# Minibinder variants against a sigma-70 region 4 protein

The target was a bacterial RNA polymerase sigma-70 region 4 domain-containing protein.

Target sequence: MQALLAMDDPGCDECFDQAALFRALHECIGHLDEREQLILRAYFGLQQAHPMTLEQIGKILSLTRERVRQLRDRALQRVRAEYGDLLLELSSN

Starting binder: SEEEKAKFIAKVIKFMAKAASKNPPKNLKEAAELFAKYALAIMVEFPDVSKEDLEEAFKEFLKELRKIYKKLKEKKKNQ

The predicted pose of the binder on its target:
């Protein structure tokens, strides 16, 4: 509360704000399988400054680009199953 | 499409601001935790969403939170 109440102008601290966001995202997916976490973190750039392409991730995992895409989509579907009620509320309004 | 993605993100921010009016997050960490759940929803619905899109959406959410806190501060002054 206090930090947010003191923010008359969020100004030049954008990198601290973004770090807090991606730290929280990192924690939200921490329950997924290790490979799923790696793919989501690398693809979306959740811990690094630069997101990776599916091809780059495939080289790291010794998988094809298409297989990485499939695993990404599976990981997102597991997240969807967990947050389904929230998604329904957004769709209804 | 880019238009559908932008509309969905705007809807998410509006929904979060409404929820935050009822129970405002106490600090940046709690604000980020709240937003992260909705950011996951954006990523699920639009897997092509960029890191920059998520960063801008979070910045806009923080702007909405600042408006909420200003209103709450003014309301307490008037009571």
């Amino acid at each position: 509360m206090q930090a947010l109440l003191a923010m008359d102008d969020p100004g030049c601290d954008e990198c601290f704000d973004q770090a807090a966001l991606f730290r929280a995202l990192h924690e939200c997916i921490g329950h997924l399988d290790e490979r799923e976490q790696l793919i989501l973190r690398a693809y979306f750039g959740l811990q690094q400054a630069h997101p990776m392409t599916l091809e780059q991730i495939g080289k790291i995992l010794s998988l094809t680009r298409e297989r990485v895409r499939q695993l990404r989509d599976r990981a997102l579907q597991r997240v969807r199953a967990e947050y389904g009620d929230l998604l329904l509320e957004l769709s209804s309004n | 499409s880019e238009e559908e993605k932008a509309k969905f993100i705007a809807k998410v921010i509006k929904f979060m601001a409404k929820a935050a009016s009822k129970n405002p997050p106490k600090n940046l960490k709690e604000a980020a935790e709240l937003f992260a759940k909705y950011a996951l929803a954006i990523m699920v619905e639009f897997p092509d969403v960029s890191k920059e899109d998520l960063e801008e959406a979070f910045k806009e959410f923080l702007k909405e939170l600042r408006k909420i806190y200003k209103k709450l501060k003014e309301k307490k002054k008037n009571q």

All structures and binding outcomes here are computed predictions, and none was tested by experiment.

## V12A/F15Q/P47I

Predicted binding was stronger with V12A/F15Q/P47I than for the starting binder. In binder helix 1, A12 and Q15 still touched target L90, although the contact from position 15 to target E89 disappeared. In the loop after helix 2, I47 kept the proline's backbone hydrogen bond to target Y43 and its packing on target L76, and added packing against target Y43 and R72. That wider nonpolar coverage may explain the gain, but the mutations were not separated. This variant became the reference.

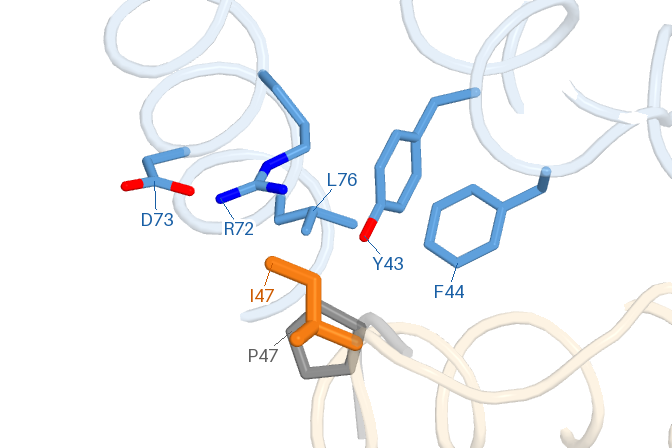
P47I beside target Y43, R72 and L76, with the old side chain gray, the new one orange and target residues blue. Each close-up shows one of several predicted models, with close polar atoms joined by dashes; the text counts only contacts that most of the models share.

## L40F/K51L

L40F/K51L scored below the reference. In helix 2, binder L40 had sat among target L25, C28, I29, V79 and Y83; phenylalanine traded the Y83 contact for target L76. At the start of helix 3, binder L51 still packed on target F22 and reached L46, but lost the lysine's hydrogen bond to the target Q48 backbone. Added nonpolar bulk apparently did not make up for what was lost.

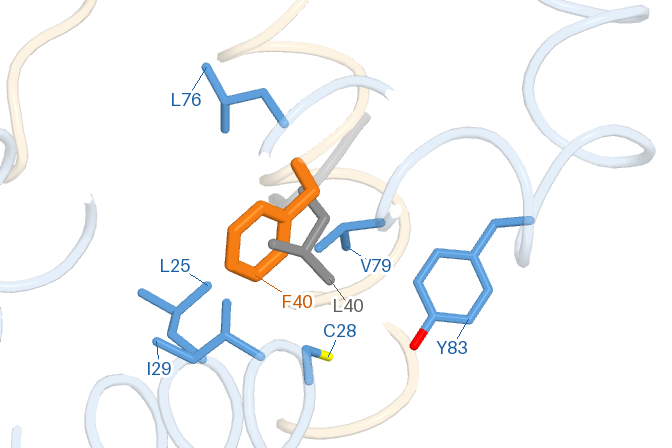
L40F among target L25, C28, I29, L76, V79 and Y83.

## M43R/E55I

Predicted affinity fell sharply with M43R/E55I. Binder R43 in helix 2 still lay against target F44, and I55 in helix 3 still met target Q18 and F22. Nearby, binder V49 lost target F44, and binder I47 lost its hydrogen bond to target Y43. Replacing methionine with a charged residue beside an aromatic ring may have disturbed this corner.

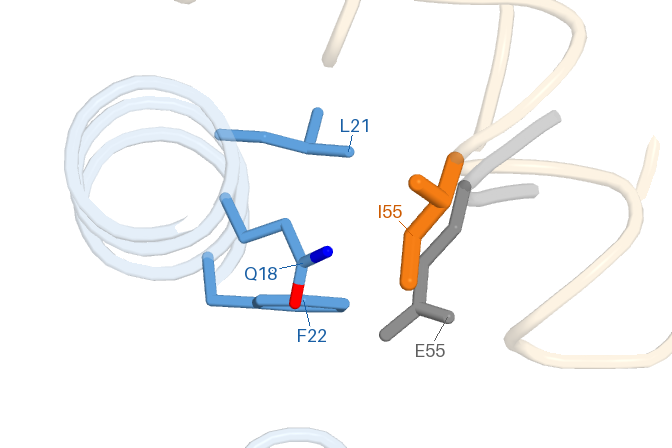
E55I with target Q18, L21 and F22.

## A12V/L40F

The A12V/L40F variant was far inferior by the score. Both new side chains kept their predecessors' partners: target L90 for binder V12, and the pocket around target L25 and V79 for binder F40. Elsewhere, binder Y38 lost target L90, and binder E45 lost its salt bridge to target R80. The larger side chains may have nudged the helices apart, though the local contacts did not show why.

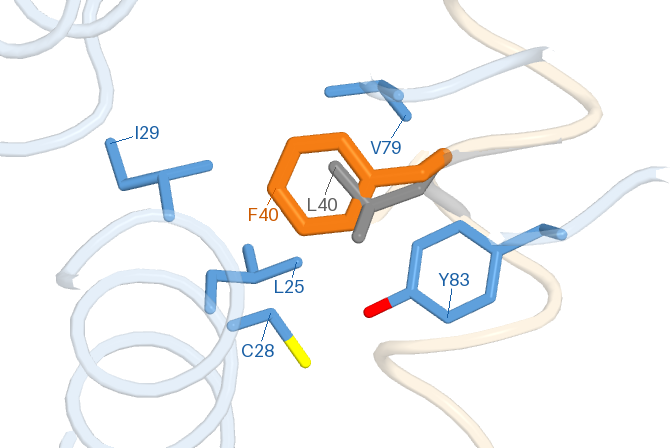
L40F with target L25, C28, I29, V79 and Y83.

## F8W/L28M/K37D

With F8W/L28M/K37D, predicted binding was much weaker. The binder shifted on the target. Its W8 added target L87 to the existing L90 contact, and its D37 formed a hydrogen bond with target Y83. However, binder L28, early in helix 2, had covered target M7, F16 and A20, whereas methionine retained only M7. Losing that hydrophobic packing could have outweighed the additions.

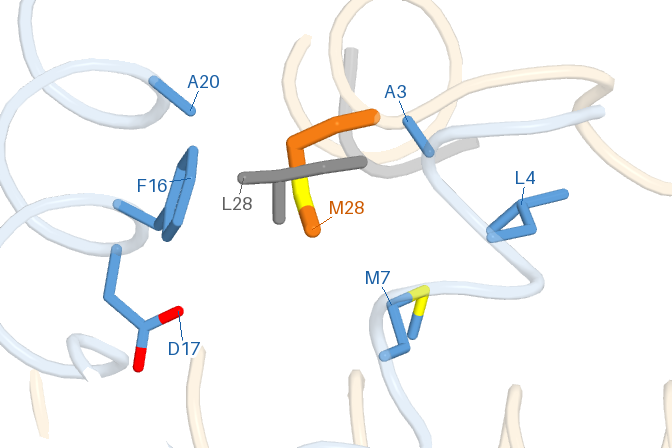
L28M near target M7, F16 and A20.

## A36L/I47E/Y69I

A36L/I47E/Y69I scored far below the reference. Binder E47 formed a salt bridge with target R69, but gave up the isoleucine's packing and approached the like charge of target D73. Binder L36 reached target C28 while neighboring binder L40 lost target L25, which suggested crowding in helix 2. Binder I69 kept the tyrosine's contacts with target M1, L4 and L5.

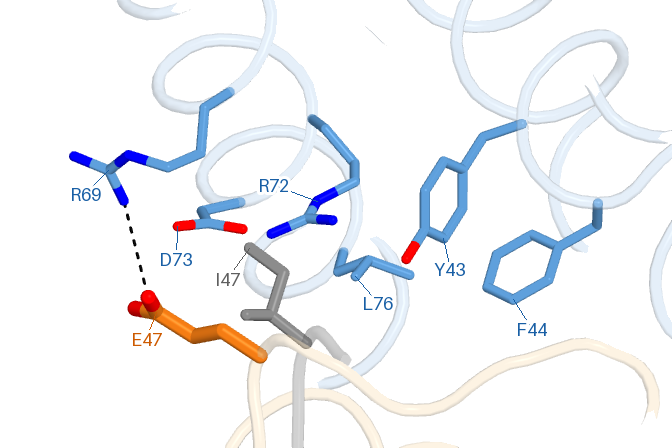
I47E with target Y43, R69, R72, D73 and L76.

## L40F/A41P/L72I

Predicted affinity was much lower for L40F/A41P/L72I. Binder F40 kept target L25 but left the rest of the leucine's pocket for target F44. Binder position 41 moved from target L87 to V79, R80 and Y83. Proline lacks a backbone NH and may have distorted helix 2. Binder position 72, which had only grazed target M1, no longer made a consistent contact.

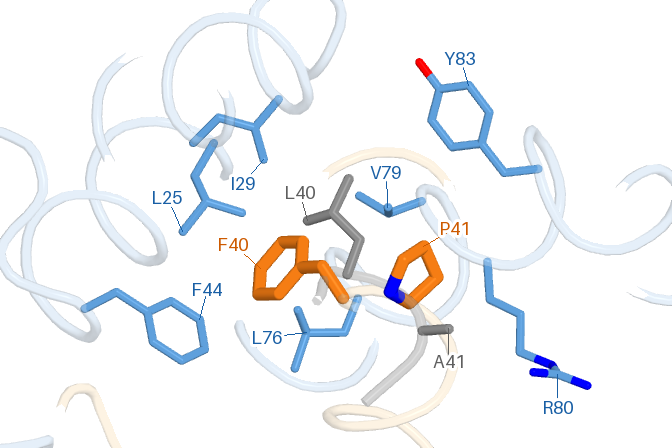
L40F/A41P with target L25, F44, V79, R80 and Y83.

## A32L/I47T/L72S

A32L/I47T/L72S brought a large decrease in predicted affinity. Binder T47 preserved the backbone hydrogen bond to target Y43, but this smaller, polar residue no longer packed on target Y43 or L76. In helix 2, binder L32 added target L21 to its A20 contact, while binder L28 lost target A20. Binder S72 stayed off the target. Reduced packing in the loop was one plausible cost.

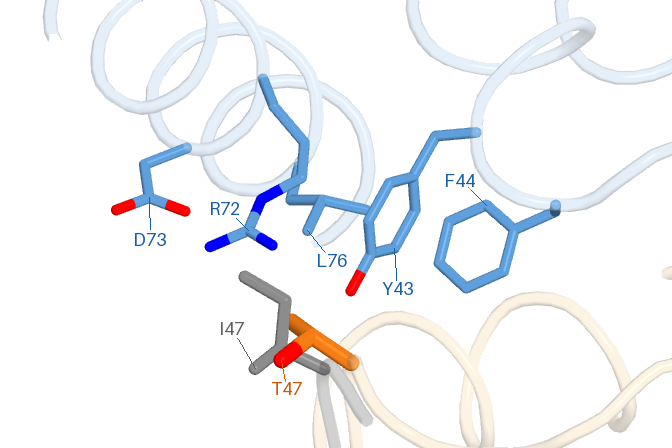
I47T beside target Y43, R72 and L76.

## K37G/A39G/R66E

K37G/A39G/R66E was greatly inferior by the score. No reliable bound arrangement emerged, so only the old contacts could be read. Binder K37 had packed on target Y83, A39 had brushed target L25, and R66 had formed a salt bridge with target D8. The glycines may have destabilized helix 2, and glutamate at 66 would have faced an acidic partner.

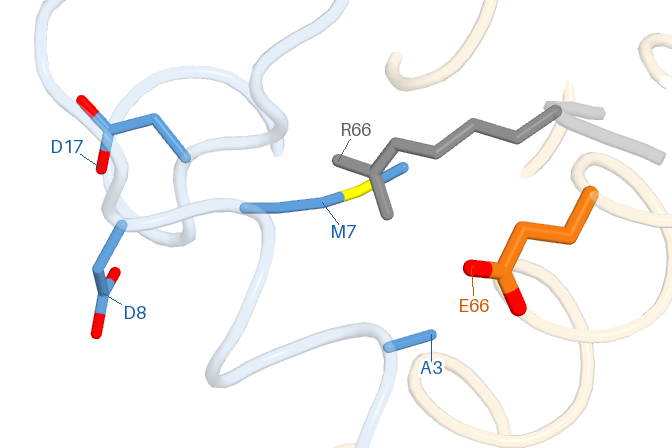
R66E with target A3, M7, D8 and D17.

## A41V/K59R

Predicted affinity increased with A41V/K59R. In helix 2, binder A41 had touched only target L87, while valine also reached target Y83 and L86. In helix 3, binder R59 lost the lysine's salt bridge to target E14 and made only light contact there. Better filling of the hydrophobic patch by valine seemed the likelier cause, though it was not tested alone. Both mutations entered the reference.

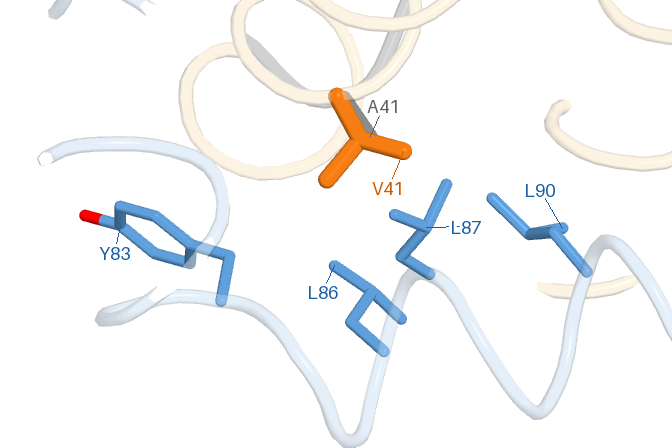
A41V against target Y83, L86, L87 and L90.

## K26R/L40G

Predicted binding weakened greatly for K26R/L40G. Without a side chain, binder G40 only skimmed target C28 and V79, abandoning target L25, I29 and Y83. The loop residue K26 of the binder had hardly touched target L4, and arginine found no lasting partner. The emptied hydrophobic pocket probably accounted for most of the loss.

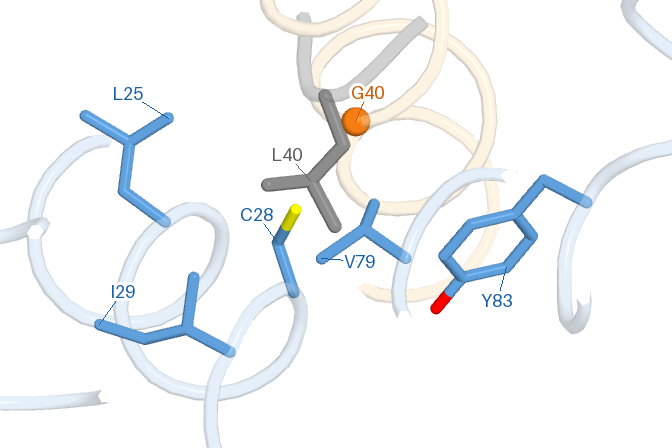
L40G with target L25, C28, I29, V79 and Y83.

## K11A/E33K/E45V

K11A/E33K/E45V scored about level with the reference, which was kept. Binder A11 gave up the lysine's hydrogen bonds to the backbone of target L90 and S92, and binder V45 gave up the salt bridge to target R80. Binder K33 removed a like-charge pairing with target E27. Either these effects cancelled or those polar contacts mattered little.

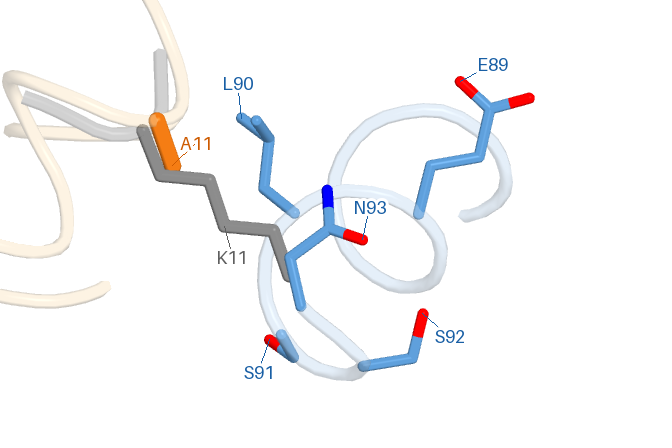
K11A beside target L90, S92 and N93.

## L54F/R59M/K73P

The predicted affinity of L54F/R59M/K73P was far lower. All the mutations lay in binder helix 3, at positions with only marginal contacts. Binder F54 still grazed target L21, M59 brushed target D17 instead of E14, and P73 lost a faint contact with target L5. These changes did little to explain the drop, although proline may have disrupted the helix.

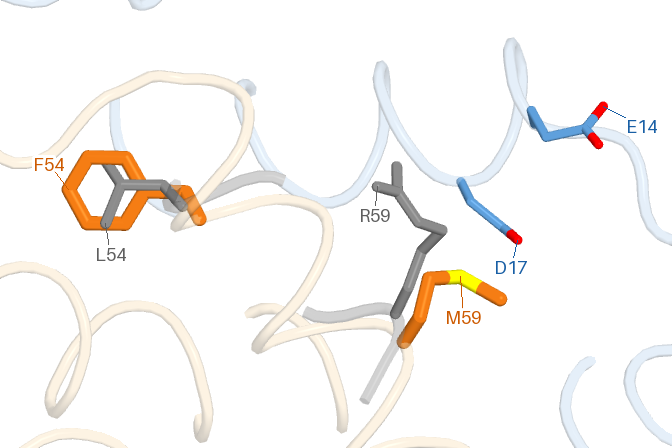
R59M/L54F with target E14 and D17.

## K51G/Y69L

K51G/Y69L scored well below the reference. Binder G51 lost the lysine's packing on target F22 and its hydrogen bond to target Q48, and merely brushed target P51. Toward the other end of helix 3, binder L69 lost the tyrosine's contact with target L4. Binder V41 also lost target Y83. Trimming both ends of this helix may have loosened the fit.

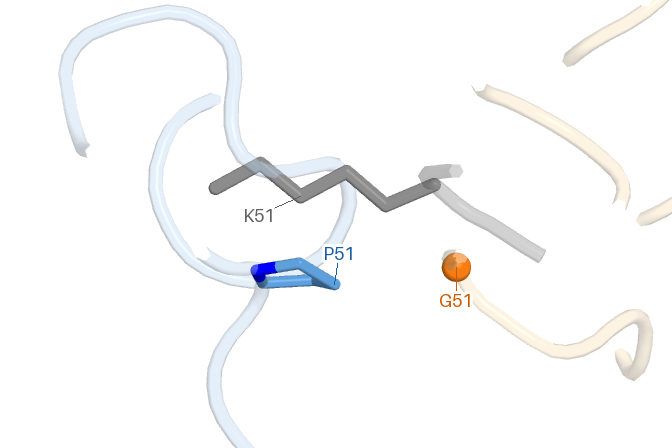
K51G near target P51, with the old binder laid onto the new pose.

## F8W/M43S/F58E

Much weaker binding was predicted for F8W/M43S/F58E. The complex could not be modelled with confidence. In the reference, binder F8 had packed on target L90, M43 on target F44, and F58 on target D17 and L21. Serine would have removed nonpolar cover from target F44, and glutamate would have put a negative charge beside target D17; either could have been costly.

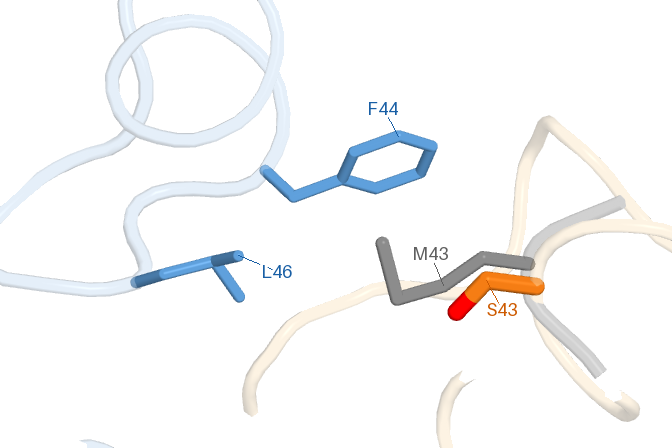
M43S with target F44 and L46, the variant laid onto the earlier design's pose.

## E45Q/K51G/E55I

E45Q/K51G/E55I was superior by the score and became the reference. Binder Q45 kept target L87 but lost the salt bridge to target R80. Binder G51 replaced the lysine's contacts with a hydrogen bond between its backbone and that of target F44, and I55 presented a nonpolar surface to target Q18 and F22. Binder M43 gained target L46, and binder I47 regained its hydrogen bond to target Y43.

Glycine may have allowed a closer approach while isoleucine covered target F22. K51G and E55I had each appeared in a much poorer variant, so their value seemed to depend on the accompanying mutations.

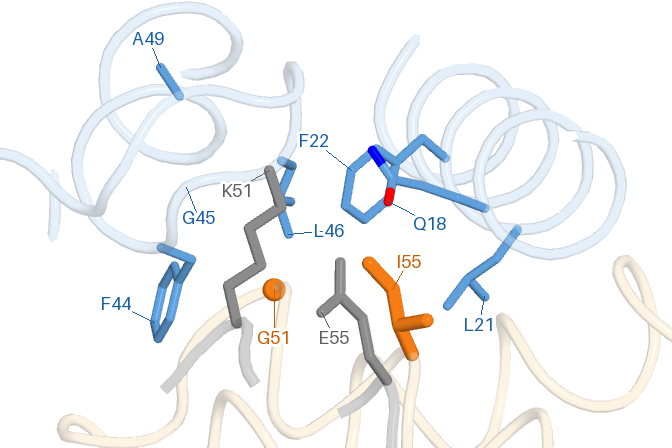
K51G/E55I with target Q18, F22, F44 and L46.

## A36G/Y38W/L40M

Predicted affinity decreased with A36G/Y38W/L40M. The binder docked differently. Its G36 lost the alanine's packing on target A24 and L25, and its W38 left target L86 and L90 for Q18, L21, F22 and S91. Binder M40 retained target L25, I29 and V79 but lost C28 and Y83. With helix 2 repositioned, no single mutation could be blamed.

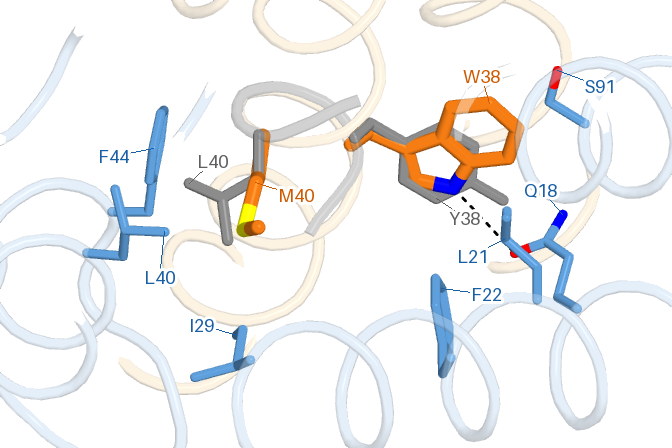
L40M/Y38W with target Q18, L21, F22, I29 and F44, the old binder laid onto the new pose.

## F35S/V41F/L54I

For F35S/V41F/L54I, predicted binding was far weaker. Binder S35 lost most of the phenylalanine's contact with target L21, although binder I54 now packed there. Binder F41 kept target L87 but traded Y83 and L86 for L90 and S91, and binder Y38 also lost target L86. The ring may have been too large for the space that valine had filled.

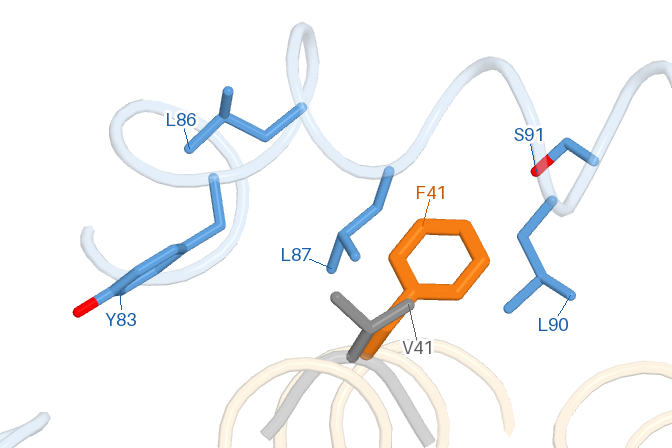
V41F with target Y83, L86, L87, L90 and S91.

## I47P/S50T/G51K

I47P/S50T/G51K scored below the reference. Restoring binder P47 removed the packing on target Y43 and R72, and binder T50 lost the serine's faint contacts. Binder K51 reached target F22 and the backbone of target Q47 and A49, but the backbone hydrogen bond to target F44 disappeared. The result suggested that isoleucine and glycine suited this turn better, without separating their effects.

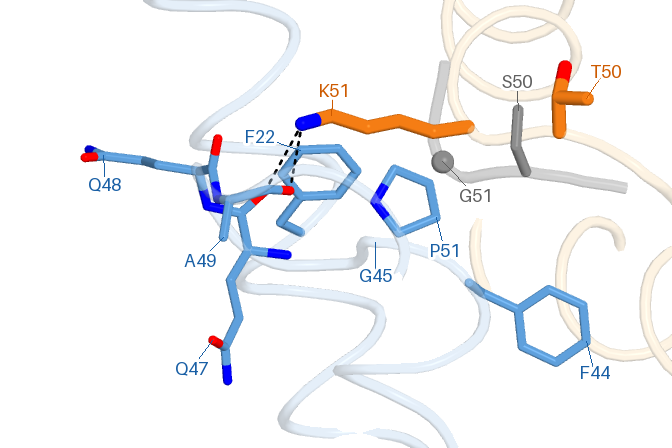
G51K/S50T with target F22, F44, G45, Q47 and A49.

## The final design

The best design carried V12A/F15Q/A41V/E45Q/P47I/K51G/E55I/K59R. It scored far above the starting binder, and its interface was predicted with confidence.

Final binder: SEEEKAKFIAKAIKQMAKAASKNPPKNLKEAAELFAKYALVIMVQFIDVSGEDLIEAFREFLKELRKIYKKLKEKKKNQ

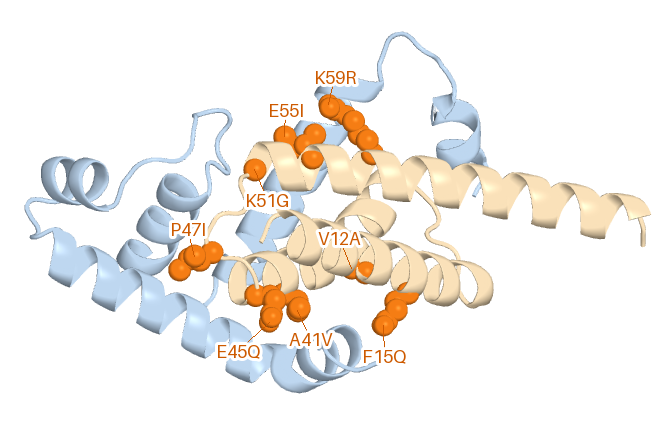
The whole final complex, with the target pale blue, the binder pale orange and side chains that differ from the start as orange spheres.

## What the predictions favor

The predictions favor a mostly hydrophobic binder helix 2 with closely matched side-chain sizes. Leucine at binder position 40 filled the pocket of target L25, C28, I29, V79 and Y83, and every variant replacing it scored lower. Valine at 41 suited target Y83, L86 and L87. Binder A32 and A36 fitted closely against target A20 and A24, while binder L28, F35 and M43 covered target F16, L21 and F44, respectively.

Beyond that helix, the predictions favor isoleucine at binder position 47 against target Y43, R72 and L76, and glycine at 51 when accompanied by Q45 and I55. Binder F58 on target L21 and Y69 on target L4 appear worth keeping. The salt bridge to target R80 was dispensable.

Lower-scoring variants suggest avoiding a larger ring at binder position 8, bulky residues at 40 or 41, polar residues at 35, 43 or 47, acids facing target D8, D17 or D73, and proline or glycine within helix 2. Because mutations always came in groups, each of these preferences remains an inference.